# Side-chain swaps in a minibinder against a colicin D immunity protein domain

The target was a bacterial colicin D immunity protein domain-containing protein.

Target sequence: MRPARSESMSNDVADYVGLIRAFTSGKISARRFEEQYMAMFKAATRHFPEPIYEILNDLFLDCDEYVADPDLRDEDDLDDQQLHERATQALTKLETGPTTN

Starting binder sequence: PYYELLAERIRGNRSARRRFSRRVSLIARRLGGSASEEQVEEILKRIFERYGEKFFPEIPESDEELERALEEALSQKEFYISLERVVEEALAQ

Predicted complex (target, then binder):
């Protein structure tokens, strides 16, 4: 028996912390992080507590402003290092800021 | 209809129009294309026709309120998804 997977993707905060940590620790590139993070957040159907949602949504907006190709990037776009800084800030907030279940 | 008035309000506010156009441009680039001025205009009309009442339940009374309401909508995942769909449709034409 195979469970129905697509509709009930797990989007626990732990899943987000794991993905962000993979990026900030160098396990995945900024381009891959942006793709996976945006896909995960767009698919999320859970209602997160507001402080957590705000952190995750802010990082989503940072991913939205990230442009991997420097030839396409303009002054308002984020580069790899800037996205890394934003992800690091989000991780810190998730690990030390609002503690929710 | 009120959603046409809302789209005209954004079109007529230089700051709001530039902010909307930039977000459309970023989405279009991520989808592998680019949006012309005519496409941005079509996207603007379509997004508010389909989703304007959901994300802008009242017409803002001032330019500052309009700009703030647009920023609030642009900060929402659901608006991003809706806008991405409209942009994708426009680029496929």

All structures and binding outcomes described here were computed, not measured.

## L74Y, S75R and K77L

The first candidate combined L74Y and S75R in binder helix 4 with K77L in helix 5. The parent, meaning the best design so far, was the starting binder, which could not be placed reliably on the target, so its contacts were unknown. With these swaps in place, the binder was predicted to bind worse. It also lacked a reliable pose to explain the decline, and the swaps were dropped.

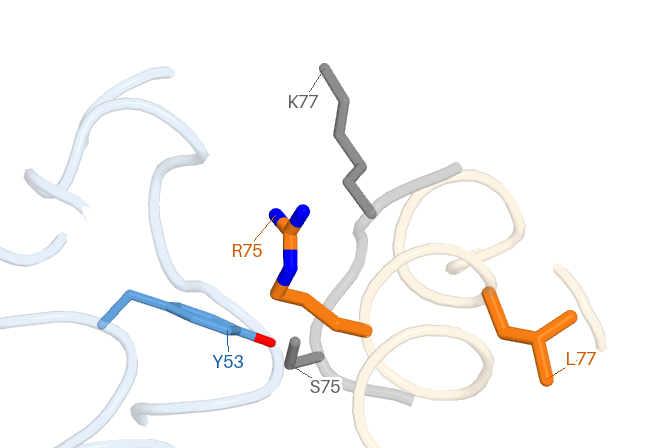
Binder swaps K77L and S75R near target Y53, with the parent overlaid on the candidate's pose, old side chains in gray, new ones in orange and target residues in blue. In every panel, a dashed line is a polar contact in that particular model; the text goes by what most predictions agree on, which may be fewer bonds.

## K77G

K77G removed the side chain of binder K77, whose partners were unknown. The swap was predicted to weaken affinity and was not kept. No dependable pose emerged, although glycine's flexibility may have destabilized helix 5.

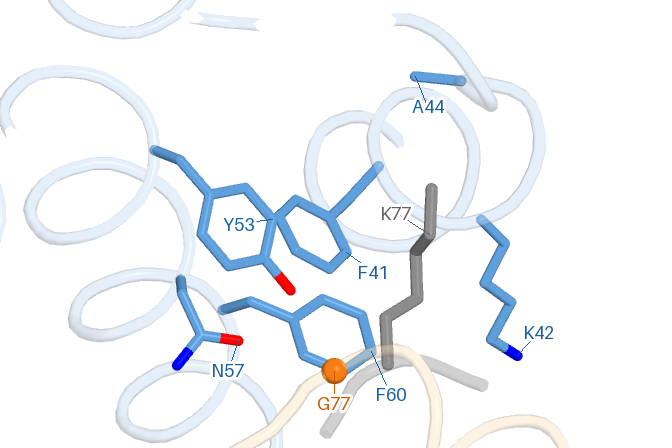
Binder swap K77G with target F41, K42, A44, Y53, N57 and F60.

## R30M and K77M

Methionine replaced two basic binder residues without assigned contacts, R30 in helix 2 and K77. Predicted binding after the swaps was weaker, and the parent stayed. Placement remained uncertain, and the effects of the two swaps could not be separated.

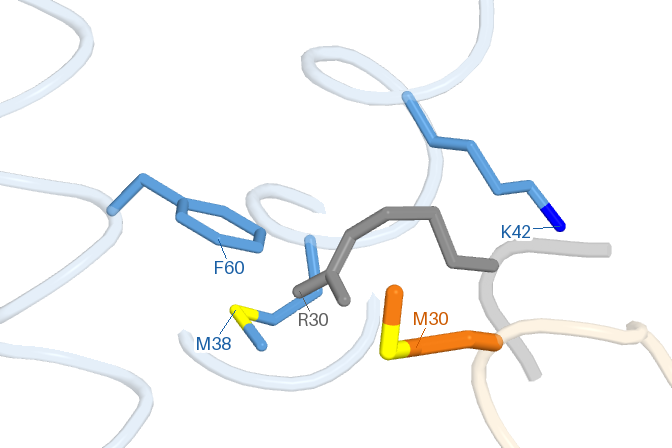
Binder swap R30M near target M38, K42 and F60, with the parent overlaid on the candidate's pose.

## R22K and I81N

R22K preserved a positive charge in binder helix 2, while I81N made a hydrophobic position in helix 5 polar. Neither old residue had known partners. For predicted binding, the pair was detrimental and was discarded. No trustworthy contacts were available to explain why.

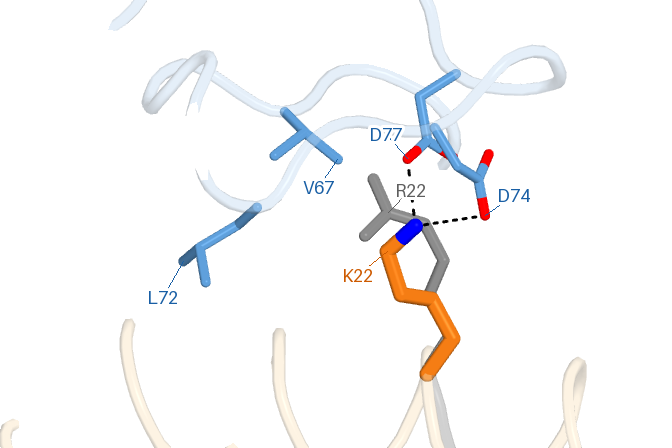
Binder swap R22K near target V67, L72, D74 and D77, with the parent overlaid on the candidate's pose.

## L26K, R29I and K77E

This candidate changed the still unplaced parent with L26K and R29I in helix 2 and the charge reversal K77E. With all three in place, the binder was expected to bind worse, and none was retained. The complex remained unresolved, leaving the cause open.

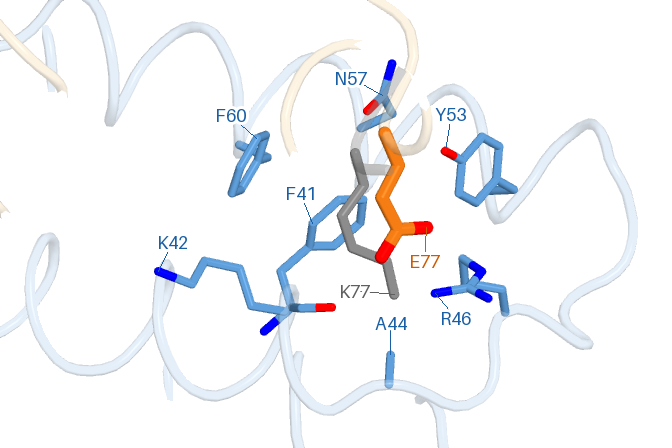
Binder swap K77E with target F41, K42, A44, R46, Y53, N57 and F60.

## K77E

Binder K77, still without defined contacts, was next changed to glutamate on its own. The swap lowered computed affinity, so the starting binder remained the parent. Glutamate apparently suited this position less than lysine, but there was no credible pose to show why.

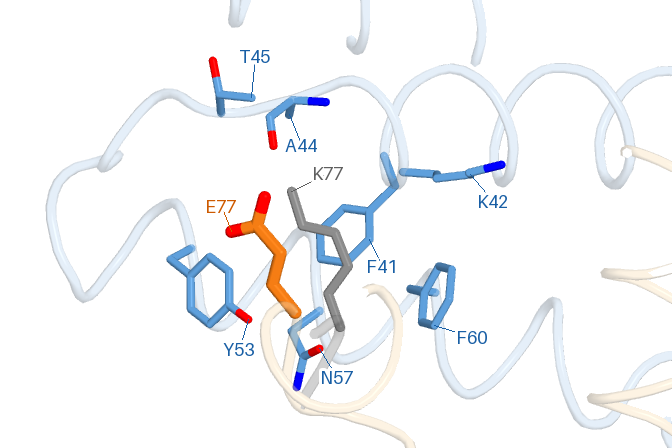
Binder swap K77E with target F41, K42, A44, T45, Y53, N57 and F60.

## K77Y and Y80W

K77Y added an aromatic ring to binder helix 5, and Y80W enlarged another about one turn away. Neither old residue had established contacts. Predicted binding after the swaps was far stronger, and this candidate became the parent.

The binder now adopted a well-defined pose. Its Y77 lay against target F41, K42, R46 and F60, while its W80 rested on target M38, K42, F60 and D64 and hydrogen-bonded to D64. The two rings probably covered a shared nonpolar patch formed by the target's phenylalanines, its methionine and the hydrocarbon stem of its lysine.

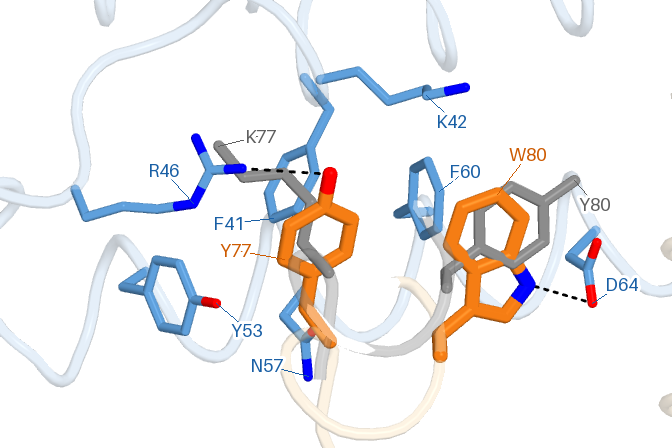
Binder swaps K77Y and Y80W with target F41, K42, R46, Y53, N57, F60 and D64.

## R18K, R29W and L74W

R18K and R29W altered binder helix 2, and L74W altered helix 4. In the parent, R18 formed a salt bridge with target D76, R29 grazed target V67 and L72, and L74 brushed target L61. For predicted binding, the combination was highly detrimental and was rejected. The defined pose disappeared. The bulky tryptophans may have crowded the edges of the interface, or lysine may have bridged less well, but no swap was tested separately.

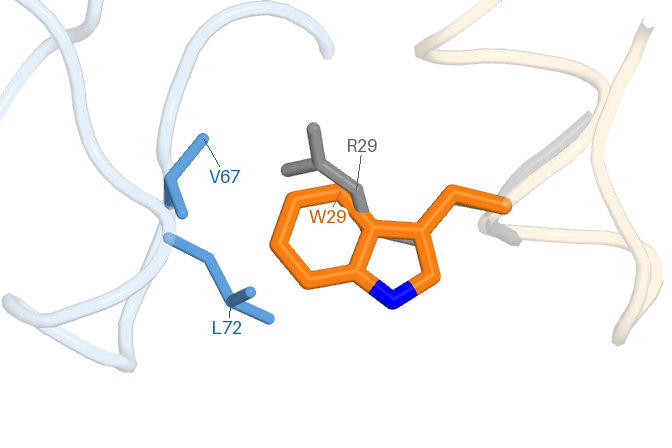
Binder swap R29W near target V67 and L72, with the candidate overlaid on the parent's pose.

## W80Y

W80Y restored the binder's original tyrosine where tryptophan had contacted target M38, K42, F60 and D64. With tyrosine back, the binder was predicted to bind worse, so W80 stayed.

Binder Y80 still touched target F60 and hydrogen-bonded to D64, but no longer reached M38 or K42. Tryptophan's advantage therefore probably came from its broader ring. This candidate differed from the start only by K77Y, suggesting that Y77 sufficed to establish a pose and W80 reinforced it.

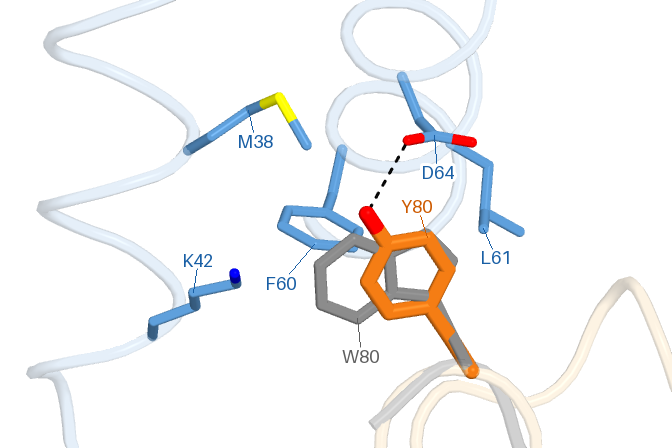
Binder swap W80Y with target M38, K42, F60, L61 and D64.

## R30M

Methionine replaced binder R30, which lay against target M38, formed salt bridges with E34 and D64, and hydrogen-bonded to the backbone of C63, D64 and Y66. The swap sharply weakened predicted affinity and was dropped. The binder could no longer be placed with confidence. Methionine offered a long nonpolar chain, but lacked the charge and hydrogen-bond donors that probably anchored helix 2.

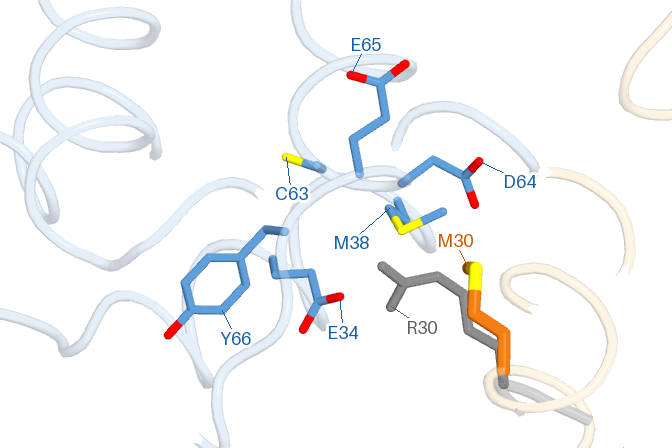
Binder swap R30M with target E34, M38, C63, D64, E65 and Y66, overlaid on the parent's pose.

## L26K

L26K added a positive charge to binder helix 2, where leucine had rested against target E65. Modelled binding after the swap was stronger, and the candidate became the parent.

Binder K26 kept that contact, hydrogen-bonded to the backbone of target E65 and formed a salt bridge with target D77. Elsewhere, the backbone of binder Y77 gained a hydrogen bond to target N57. Lysine likely matched these acidic surroundings better than leucine. Its earlier appearance in a poorer candidate had come with two other swaps and without the aromatic pair, which may have hidden its value.

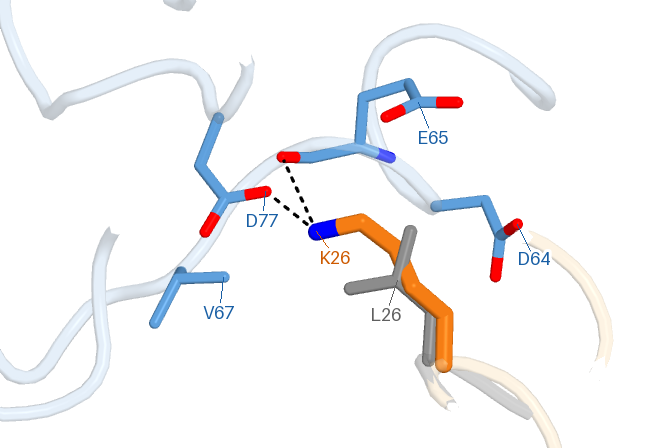
Binder swap L26K with target D64, E65, V67 and D77.

## R22M and R30L

Two arginines in binder helix 2 became nonpolar. R22 had formed salt bridges with target E65 and D77 and a hydrogen bond to the backbone of D76, while R30 had bridged target E34 and D64 and bonded to the nearby backbone. For predicted binding, the swaps were severely detrimental, and neither was kept. No reliable pose survived. Losing binder R30 may have been enough, given the R30M result, so the cost of R22M remained unknown.

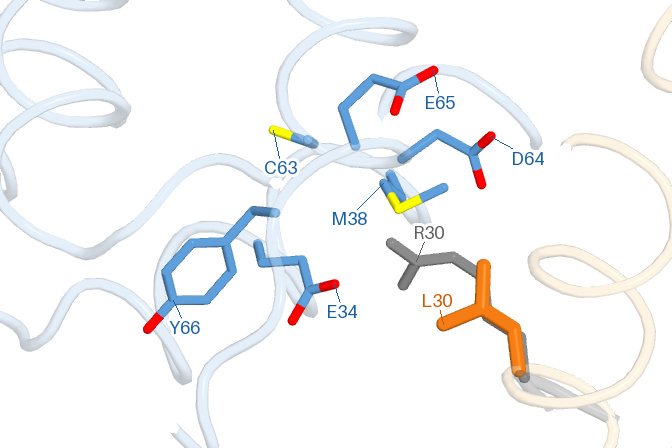
Binder swap R30L with target E34, M38, C63, D64, E65 and Y66, overlaid on the parent's pose.

## I47L

I47L changed a residue in binder helix 3 that had no persistent contact with the target. With leucine in place, the binder was expected to bind about as well, and the parent was retained. Leucine made no lasting contact either, consistent with a conservative change outside the interface.

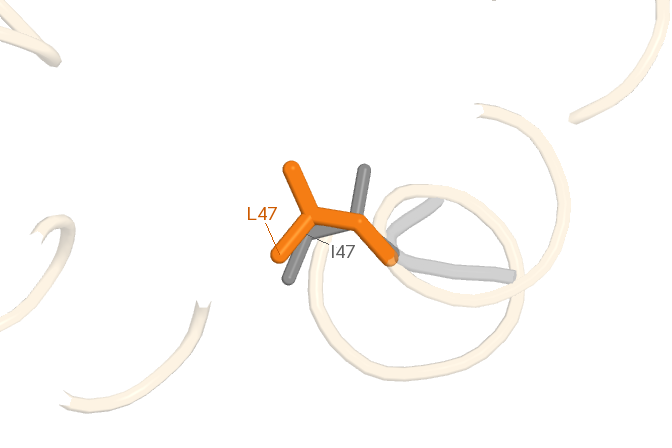
Binder swap I47L, with no target residue close enough to be drawn.

## R22K, K26R and R85E

R22K and K26R exchanged basic residues in binder helix 2, and R85E reversed a charge in helix 5. Binder R22 had engaged target E65, D76 and D77, binder K26 had engaged target E65 and D77, and binder R85 had no consistent partner. Together, the swaps improved predicted affinity, and all three passed into the new parent.

Binder K22 formed salt bridges with target D74 and D77. Binder R26 kept the bridge to target D77 and lay along D64 and E65, while binder E85 made no stable contact. The rearranged basic pair may have fitted the acidic surface better, although no single swap could be credited.

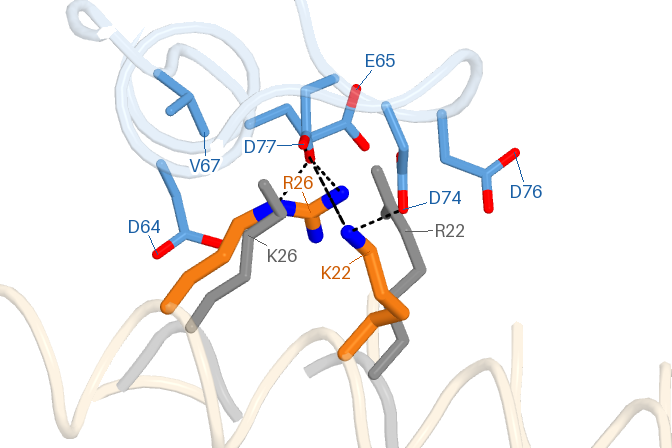
Binder swaps K26R and R22K with target D64, E65, V67, D74, D76 and D77.

## R30M alongside K22 and R26

R30M was tested in the new parent, where R30 still bridged target E34 and D64, touched M38 and bonded to the backbone of C63, D64 and Y66. Computed binding after the swap was much weaker, and R30 stayed. The pose again became uncertain, suggesting that the binder's neighboring R26 could not take over this network.

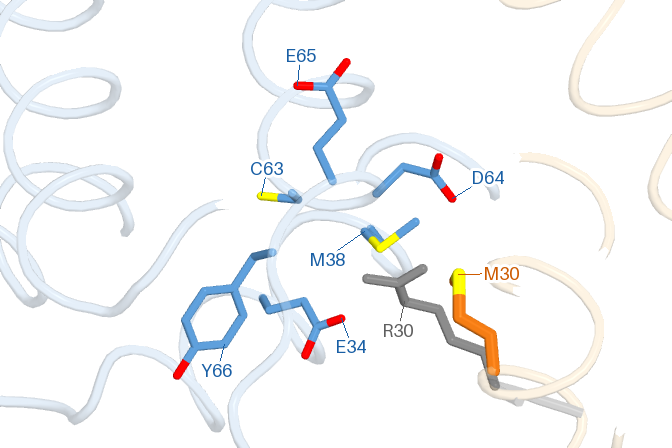
Binder swap R30M with target E34, M38, C63, D64, E65 and Y66, overlaid on the parent's pose.

## R18S, Y77E and W80Y

This candidate combined R18S, Y77E and W80Y. Binder R18 had paired with target E75 and D76, while the two rings had covered target M38, F41, K42, F60, L61 and D64. For predicted binding, the set was strongly detrimental and was discarded.

Binder S18 had no lasting partner. Binder E77 touched target F41 and bridged to R46 but lost K42, N57 and F60, and binder Y80 lacked the contact with target L61 and the hydrogen bond to D64. Binder R23 and R26 gained interactions with target D64, but these apparently could not offset the combined losses.

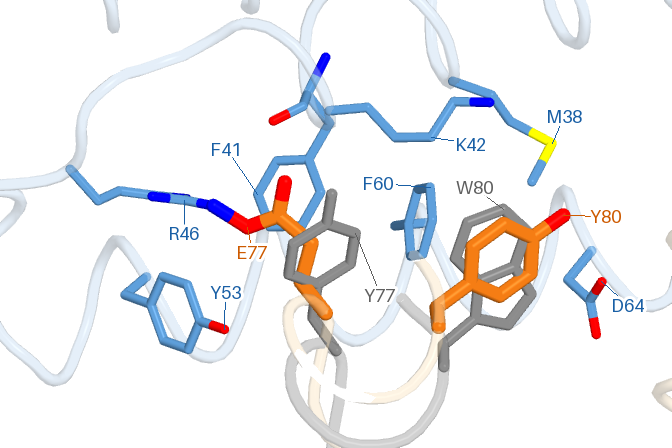
Binder swaps W80Y and Y77E with target M38, F41, K42, R46, Y53, F60 and D64.

## R26L and Y77E

R26L replaced the binder arginine that contacted target D64, E65 and D77, and Y77E replaced the ring lying on target F41, K42 and F60. With both in place, the binder was predicted to bind far worse, and the parent stood. The candidate had no dependable pose, plausibly because the acidic and hydrophobic patches each lost a partner at once.

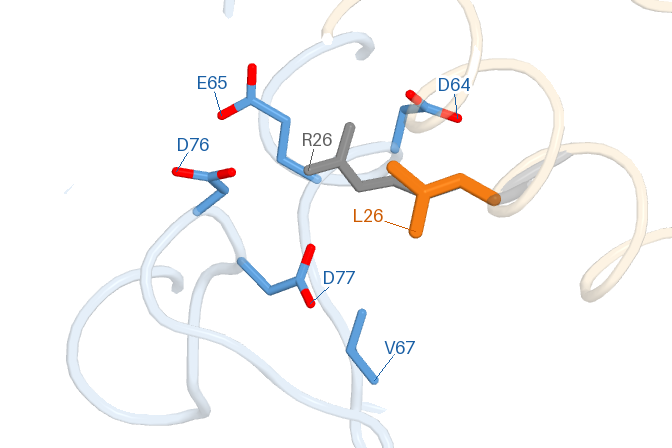
Binder swap R26L with target D64, E65, V67, D76 and D77, overlaid on the parent's pose.

## R19Y

Tyrosine replaced R19 in binder helix 2, which had only skimmed target E65. The swap reduced modelled affinity and was not adopted. Binder Y19 found no regular partner, and binder W80 lost contact with target L61. The local contacts explained little, though removing a positive charge may have lessened longer-range attraction to the acidic surface.

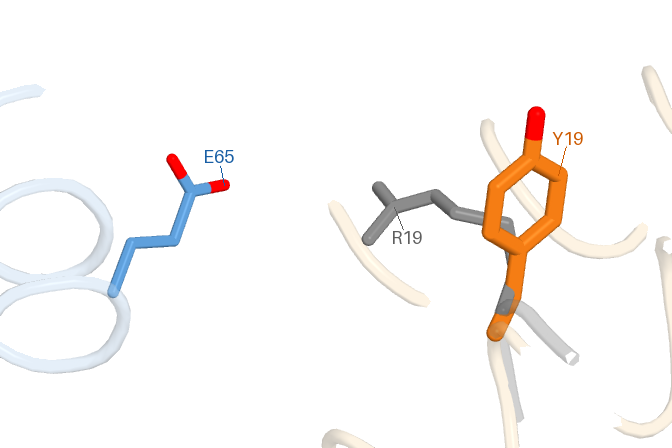
Binder swap R19Y with target E65.

## Y77W

Y77W enlarged the binder residue whose ring met target F41, K42 and F60 and whose backbone hydrogen-bonded to target N57. Predicted binding after the swap was far weaker, so tyrosine stayed. Binder W77 kept the same packing partners but lost the hydrogen bond, and binder W80 lost target L61. The larger ring may have shifted helix 5, although these modest changes did not fully explain so large a drop.

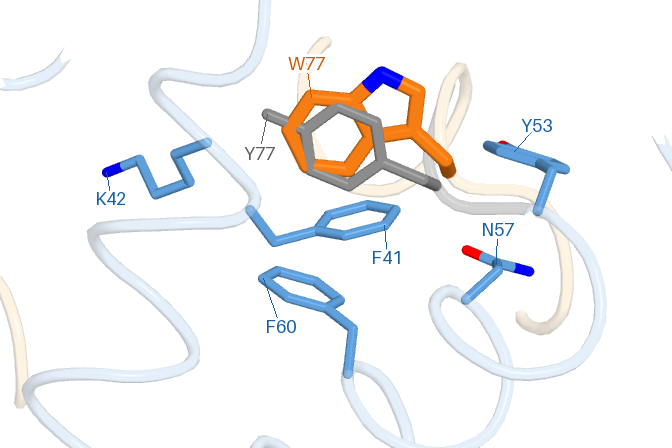
Binder swap Y77W with target F41, K42, Y53, N57 and F60.

## The design with R22K, K26R, K77Y, Y80W and R85E

The best design carried R22K, L26R (by way of lysine), K77Y, Y80W and R85E. It had a confidently modelled interface and was predicted to bind far better than the start.

Final binder sequence: PYYELLAERIRGNRSARRRFSKRVSRIARRLGGSASEEQVEEILKRIFERYGEKFFPEIPESDEELERALEEALSQYEFWISLEEVVEEALAQ

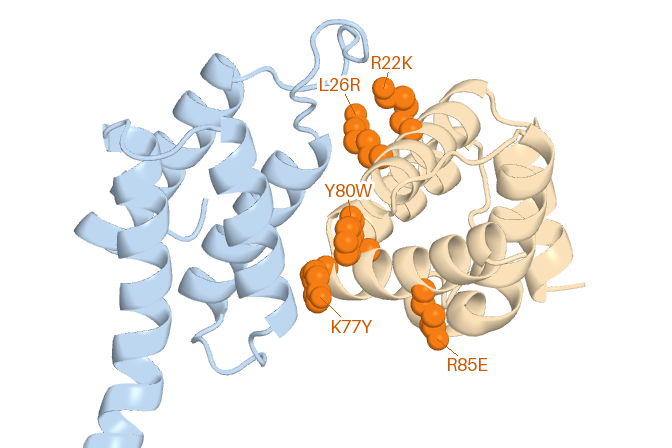
The whole final complex, with the target in pale blue, the binder in pale orange and side chains that differ from the start as orange spheres.

## What the predictions favored

Against the target's hydrophobic patch around M38, F41 and F60, the predictions favored tyrosine at binder position 77 and tryptophan at 80. Ring size appeared to matter at each site, since both Y77W and W80Y reduced predicted binding. Polar contacts bordered this pair: the backbones of binder S75 and Y77 bonded to target N57, binder E78 bonded to target Y53, and binder E84 paired with target K42.

Against the target's acidic residues, the predictions favored a basic face on binder helix 2. Arginine at 30 had the clearest support, engaging target E34, D64 and the adjacent backbone. Lysine or arginine suited binder position 26, while binder R18, K22 and R23 supplied further salt bridges whose separate contributions were not tested.

The computed outcomes argued against nonpolar replacements for binder R30, tyrosine in place of the peripheral R19, and glycine, glutamate or tryptophan at 77. Tryptophans at binder positions 29 and 74 were also suspect, though they were tested only in combination.